# Mutations in a minibinder against a bacterial phosphoesterase

The target was a phosphoesterase from candidate-phylum bacteria.

Target sequence: METINSISKIGVISDTHSTHLPDKVKKIFSGVDLIIHAGDHTSQSIITDLEKIAPLVSVRGNMDGAELNLEEQTTLMINNKFKIAVCHGAGIHSTTPQRMYKKFISEIPDVIIFGHTHVPMNKLHAGILLFNPGSPTKGNGVNSVGIINVTNDSFHTEIVIL

Starting binder sequence: MPSFEEQYDEVVDATLEPLLYEEPLTEAQIEELRGALAEAYAEAGGDPEAAIEAAKRRVREFAESHPEFVNAPQIEAMLQKRLRNVAAQ

Modelled complex:
């Protein structure tokens, strides 16, 4: 599990499915301390563009090629206090949020970040935050990214509509 | 936005539900624990931090009288994290 400190603001993005990172995303993510991409980039140029903004943590989505060398999932410890689990969420049986909750609940995370559905979600379920930033390019009627603001005592998640 | 009381009950239900399938506790023993956690909430008088500490104490007390409840530390940790995230809302 990777530990990352001195984090106040996290950019969260998923399902870019593009060779071009939208200029609105670059503006919204200006000044974040960390970016998390929950999969389906699907080009190296998305990774390169995000890395120009802030340190990047990426997981592999079902449409990402092996040449991107991405892990299937990761768990982060933020500021030695908040645990974030990240996985793209591809699979069968039950809904994607239900699968992600079942997959990670034994690790006792604060936040589960996933993608795959292209539909934003920001739901506190029995004290575990289920967070999908949606897609900045291929949303179903609404394109979006996510932001997590972190303080010493809490975190606040939001969906930002493009 | 749901009240802390509503979310406390949701957290308890979600945290105890796996015990029906994963522990050698009977349904009656699980309901005994659920009752103890309801008493912890009532004892706290509406203060979330007091509710969290009372719930943790009740899990530890239940575990002391039920040695077959081997996952008690995990349940205590789960209740603490979930309830603190709810209270921070």
């Amino acid at each position: 599990m990777e530990t990352i400190n001195s984090i106040s603001k996290i950019g969260v993005i998923s399902d870019t499915h593009s060779t071009h990172l939208p200029d609105k995303v670059k503006k919204i993510f200006s000044g974040v301390d960390l970016i998390i991409h929950a999969g389906d980039h699907t080009s190296q140029s998305i990774i390169t563009d995000l890395e120009k903004i802030a340190p990047l943590v990426s997981v592999r989505g079902n449409m990402d090629g092996a040449e991107l060398n991405l892990e299937e999932q990761t768990t982060l410890m933020i500021n030695n206090k908040f645990k974030i689990a990240v996985c793209h969420g591809a699979g069968i049986h039950s809904t994607t949020p239900q699968r992600m909750y079942k997959k990670f609940i034994s690790e006792i995370p604060d936040v589960i970040i996933f993608g795959h559905t292209h539909v934003p979600m920001n739901k506190l379920h029995a004290g575990i935050l289920l967070f999908n930033p949606g897609s900045p390019t291929k949303g179903n009627g609404v394109n979006s990214v996510g932001i997590i603001n972190v303080t010493n005592d809490s975190f606040h998640t939001e969906i930002v509509i493009l | 936005m749901p009240s802390f009381e509503e979310q406390y009950d949701e957290v308890v239900d979600a945290t105890l539900e796996p015990l029906l399938y994963e522990e050698p506790l009977t349904e009656a023993q699980i309901e005994e624990l659920r009752g103890a956690l309801a008493e912890a909430y009532a004892e706290a008088g509406g203060d979330p931090e007091a509710a969290i500490e009372a719930a943790k104490r009740r899990v530890r007390e239940f575990a002391e009288s039920h040695p077959e409840f081997v996952n008690a530390p995990q349940i205590e940790a789960m209740l603490q994290k979930r309830l603190r995230n709810v209270a921070a809302q």

Every structure and every effect on binding described here was predicted by computation, and none was measured.

## Binder helices 1 and 4

Mutating the binder's glutamate 10 to arginine sharply decreased predicted affinity. In the starting design, which served as the first template, Glu10 rested against target Ala126. The mutant could not be placed reliably on the target, so its contacts were unknown. A longer side chain of opposite charge may have been a poor fit for this spot.

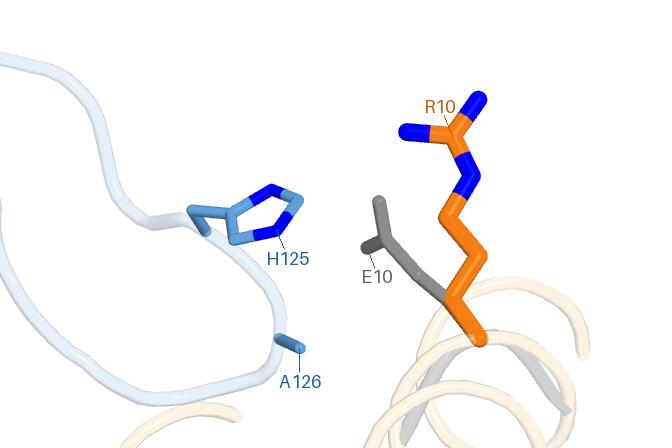
Glutamate 10 to arginine, overlaid on the template's pose near target His125 and Ala126, with the old side chain gray, the new one orange and target residues blue. Each close-up shows one of several predicted models, with close polar atoms joined by dashes; the discussion ignores those that don't recur across predictions.

Changing arginine 82 to histidine, in helix 4, made the binder more likely to bind, by the model. Arg82 had hydrogen-bonded to target Tyr101 and the Ala126 backbone while lying against Ile105, Ala126, Gly127 and Ile128. His82 kept Gly127 and Ile128, gave up the rest, and instead met Ile108 and hydrogen-bonded to the Pro109 backbone. Binder Glu10 also gained hydrogen bonds to target His125 and the Ala126 backbone. The compact ring may have suited the site better while freeing Ala126 for Glu10. This mutant became the template.

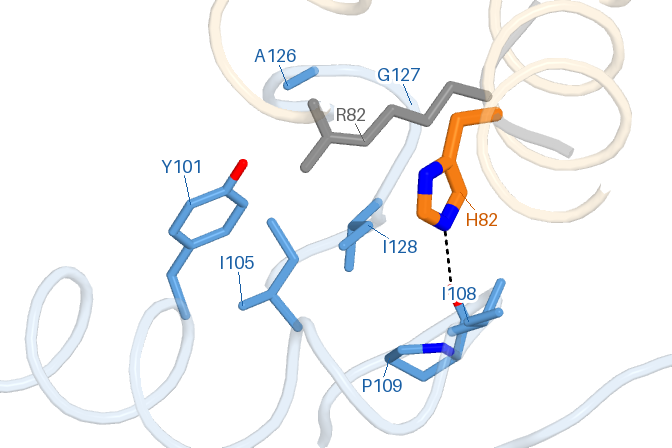
Arginine 82 to histidine, with target Tyr101, Ile105, Ile108, Pro109, Ala126, Gly127 and Ile128.

With asparagine 85 changed to aspartate, the binder was much less likely to bind, by the model. Asn85 had formed hydrogen bonds with target Asp110 and the Gly127 backbone, and had leaned on Gly127 and Phe155. The mutant had no dependable pose. Aspartate is similar in shape but lacks the amide's hydrogen-bond donor, and its negative charge would probably have been repelled by Asp110.

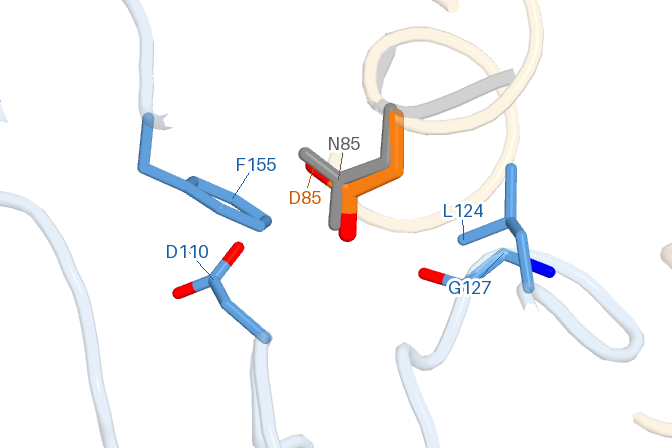
Asparagine 85 to aspartate, overlaid on the template's pose, with target Asp110, Leu124, Gly127 and Phe155.

The mutation of valine 11 to isoleucine, in helix 1, brought a large decrease in predicted affinity. Val11 had sat against target Ala126, whereas the mutant's position on the target was uncertain. Isoleucine adds just one carbon, which suggested that this contact was sensitive to side-chain size.

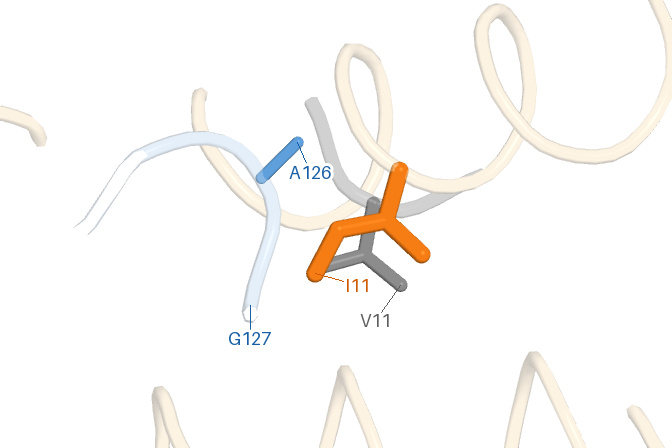
Valine 11 to isoleucine, with target Ala126 and Gly127.

Predicted affinity also fell steeply on mutating methionine 78 to tryptophan. Met78, in helix 4, had covered target Ile105 and Ile108, and no trustworthy arrangement emerged for the mutant. A flexible methionine can mold itself to branched hydrocarbon side chains, and the broad, rigid indole was probably too bulky to do so.

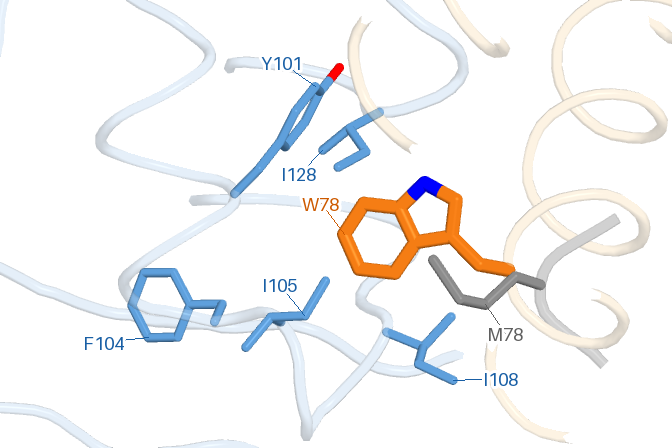
Methionine 78 to tryptophan, with target Tyr101, Phe104, Ile105, Ile108 and Ile128.

Changing glutamate 10 to methionine left the binder less likely to bind, by the model. In the His82 template, Glu10 both contacted and hydrogen-bonded to target His125 and Ala126. Met10 only grazed these residues and made neither bond, so the loss of the carboxylate's polar contacts was a plausible cause.

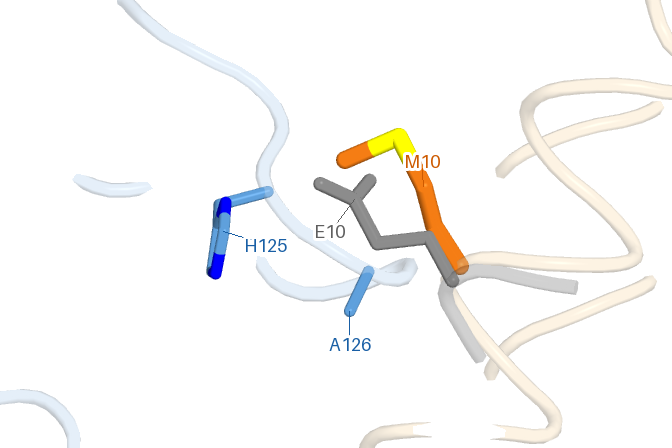
Glutamate 10 to methionine, with target His125 and Ala126.

## The loop after helix 1 and other binder positions

The mutation of leucine 19 to aspartate increased predicted affinity. Neither side chain at this loop position kept a persistent contact with the target, but the neighboring binder residue, Leu20, came to rest on target Ile105. The benefit was therefore probably indirect, perhaps through a change in how the loop sat. Asp19 joined His82 in the template.

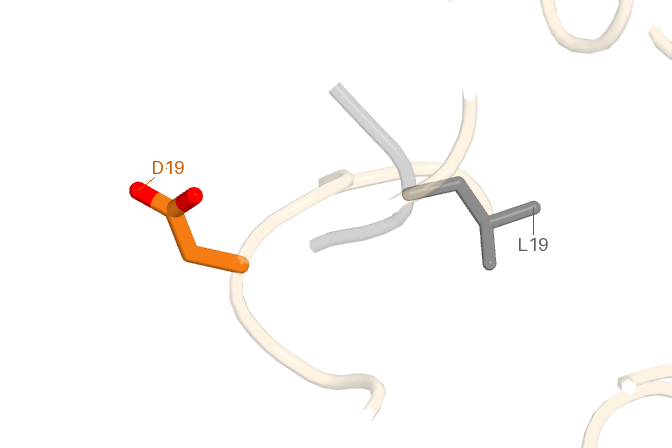
Leucine 19 to aspartate, with the previous binder overlaid on the new pose and no target residue near enough to be drawn.

When proline 18 was changed to serine, predicted affinity decreased greatly. Pro18 had made no lasting contact with the target. Ser18 brushed target Ile105, and binder Leu20 gained a contact with target Ser106, so the contacts did not account for the decrease. Proline restricts the backbone, and its role may have been to hold the loop in shape.

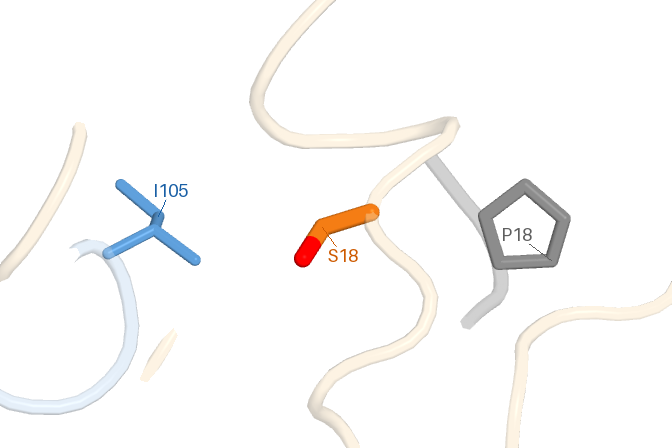
Proline 18 to serine, with the previous binder overlaid on the new pose, beside target Ile105.

Mutating valine 11 to alanine made the binder far less likely to bind, by the model. The template's Val11 still lay against target Ala126, but the mutant yielded no reliable complex. Since both a larger and a smaller hydrophobic residue had fared badly, valine appeared to provide a close fit at this point on helix 1.

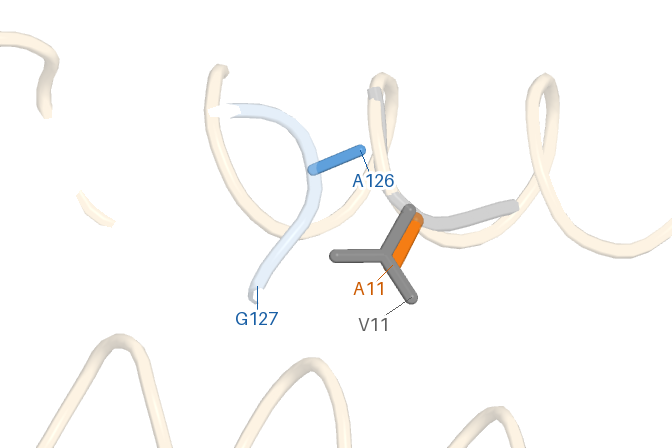
Valine 11 to alanine, overlaid on the template's pose, with target Ala126 and Gly127.

Changing serine 65 to threonine left predicted affinity essentially unchanged. Neither residue at this helix 3 position engaged the target consistently, as fitted a neutral result for one added methyl group. The template kept Ser65.

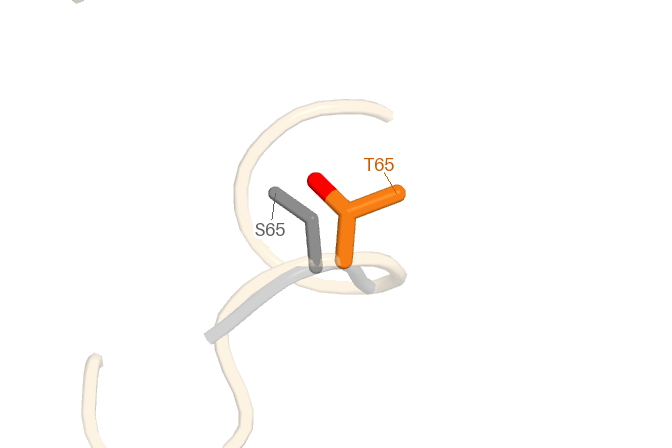
Serine 65 to threonine, with no target residue near enough to be drawn.

With leucine 20 mutated to asparagine, the binder became more likely to bind, by the model. Asn20 lay against target Ile105 just as Leu20 had, and no new contact explained the gain. A small polar side chain may have been better suited to a loop position that was probably partly exposed to water. The mutation was carried forward with Asp19 and His82.

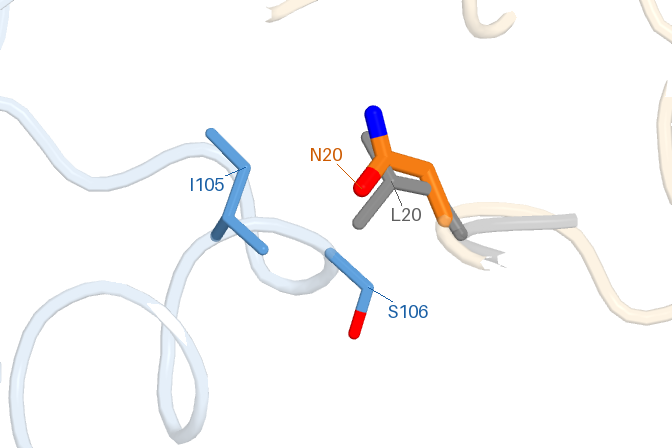
Leucine 20 to asparagine, with target Ile105 and Ser106.

## The helix contacts and the adjoining loop

Glutamate 10 to methionine, tested this time in the Asn20 template, again decreased predicted affinity. Met10 now made full contact with target His125 and Ala126, as Glu10 did, but lacked both of its hydrogen bonds. Covering the same surface was apparently not enough without the polar interactions.

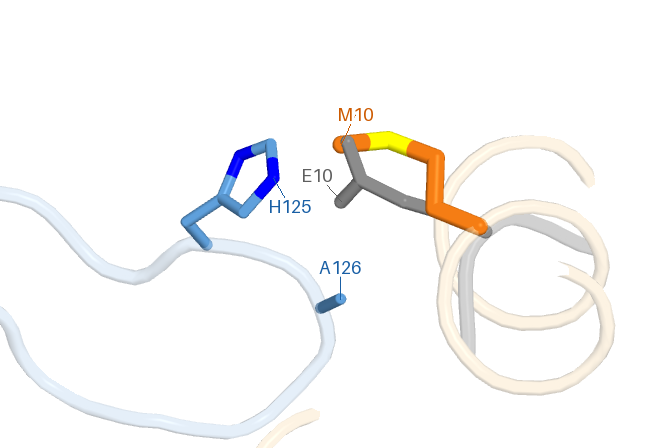
Glutamate 10 to methionine in the Asn20 template, with target His125 and Ala126.

Mutating the binder's lysine 81 to leucine produced a large drop in predicted affinity. Lys81, in helix 4, had formed a salt bridge with target Asp110 and a hydrogen bond to the Ile108 backbone, and had lain along both residues. Leu81 retained only the nonpolar contact with Ile108, and binder Glu10 lost its hydrogen bond to target His125. Leucine could evidently mimic part of lysine's hydrocarbon stem, but the charged tip seemed to be what anchored the helix.

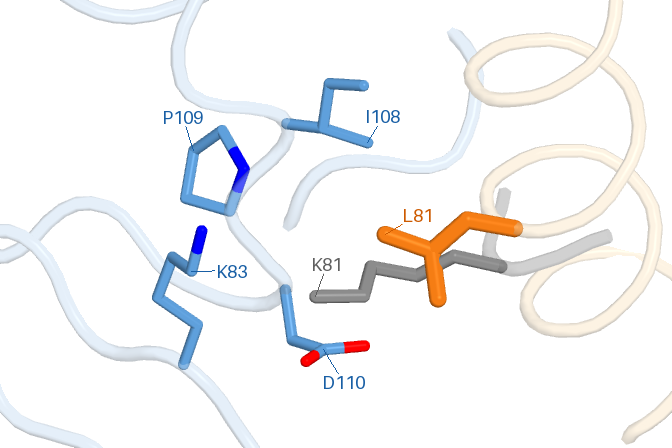
Binder lysine 81 to leucine, with target Lys83, Ile108, Pro109 and Asp110.

Proline 18 to serine, repeated in the Asn20 template, made the binder much less likely to bind, by the model. Where Pro18 had no regular target contact, Ser18 lightly touched target Ser106, and the binder shifted position. Binder Ala14 reached target Ile105, Met78 reached Ser106, and Asn20 hydrogen-bonded to the Lys103 backbone. In exchange, Asn20 left Ile105, and Glu10 and Lys81 lost their hydrogen bonds to the backbones of target Ala126 and Ile108, respectively. This was consistent with proline helping to keep the binder aligned.

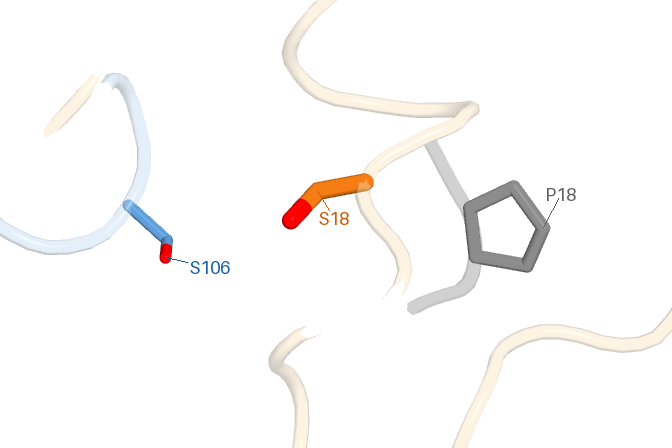
Proline 18 to serine, with the previous binder overlaid on the new pose, beside target Ser106.

Predicted affinity decreased when glutamate 10 was changed to leucine. Leu10 kept the contact with target Ala126 but lost His125 and both of glutamate's hydrogen bonds. Like methionine, it was hydrophobic where a hydrogen-bonding group seemed to be preferred.

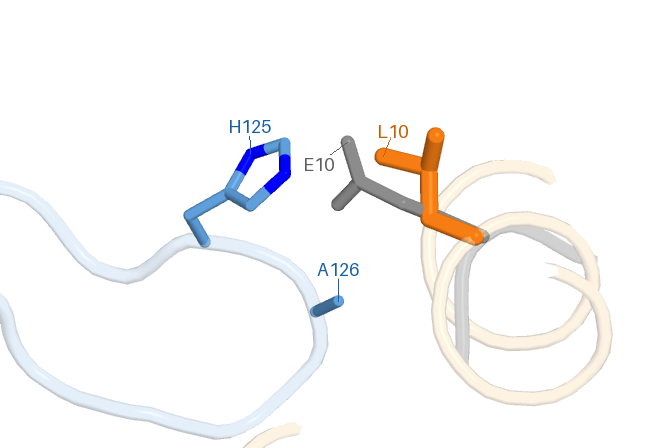
Glutamate 10 to leucine, with target His125 and Ala126.

## The complete interface

The best design combined arginine 82 to histidine, leucine 19 to aspartate and leucine 20 to asparagine. Its interface was modeled with confidence, and it was far more likely to bind than the starting design, by the model.

Final binder sequence: MPSFEEQYDEVVDATLEPDNYEEPLTEAQIEELRGALAEAYAEAGGDPEAAIEAAKRRVREFAESHPEFVNAPQIEAMLQKHLRNVAAQ

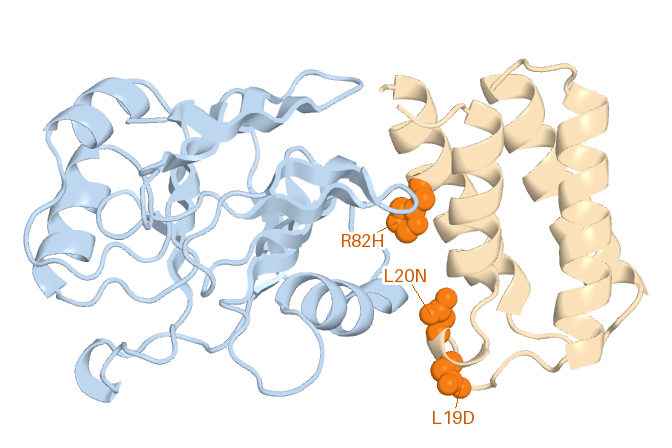
The whole final complex, with the target pale blue, the binder pale orange and the side chains that differ from the start as orange spheres.

The predictions favored an interface carried by binder helices 4 and 1. On helix 4, they favored flexible, hydrophobic Met78 over target Ile105 and Ile108, and compact His82 among Ile108, Gly127 and Ile128, bonded to the Pro109 backbone. Target Asp110 was best served by the positive charge of binder Lys81 and the neutral amide of Asn85. On helix 1, the preferred residues were Glu10, hydrogen-bonding to target His125 and the Ala126 backbone, and Val11, fitted against Ala126. In the loop, the predictions favored rigid Pro18 followed by polar Asp19 and Asn20, the latter touching target Ile105. Binder Gln89 rested on target Leu124, and binder Arg84 lay near the like charge of target Lys81, but neither position was varied.

The predictions disfavored a bulky aromatic residue at binder position 78, loss of the charge at 81 and a negative charge at 85. They also argued against arginine or hydrophobic residues at 10, a larger or smaller side chain at 11, and trading the proline at 18 for a more flexible residue.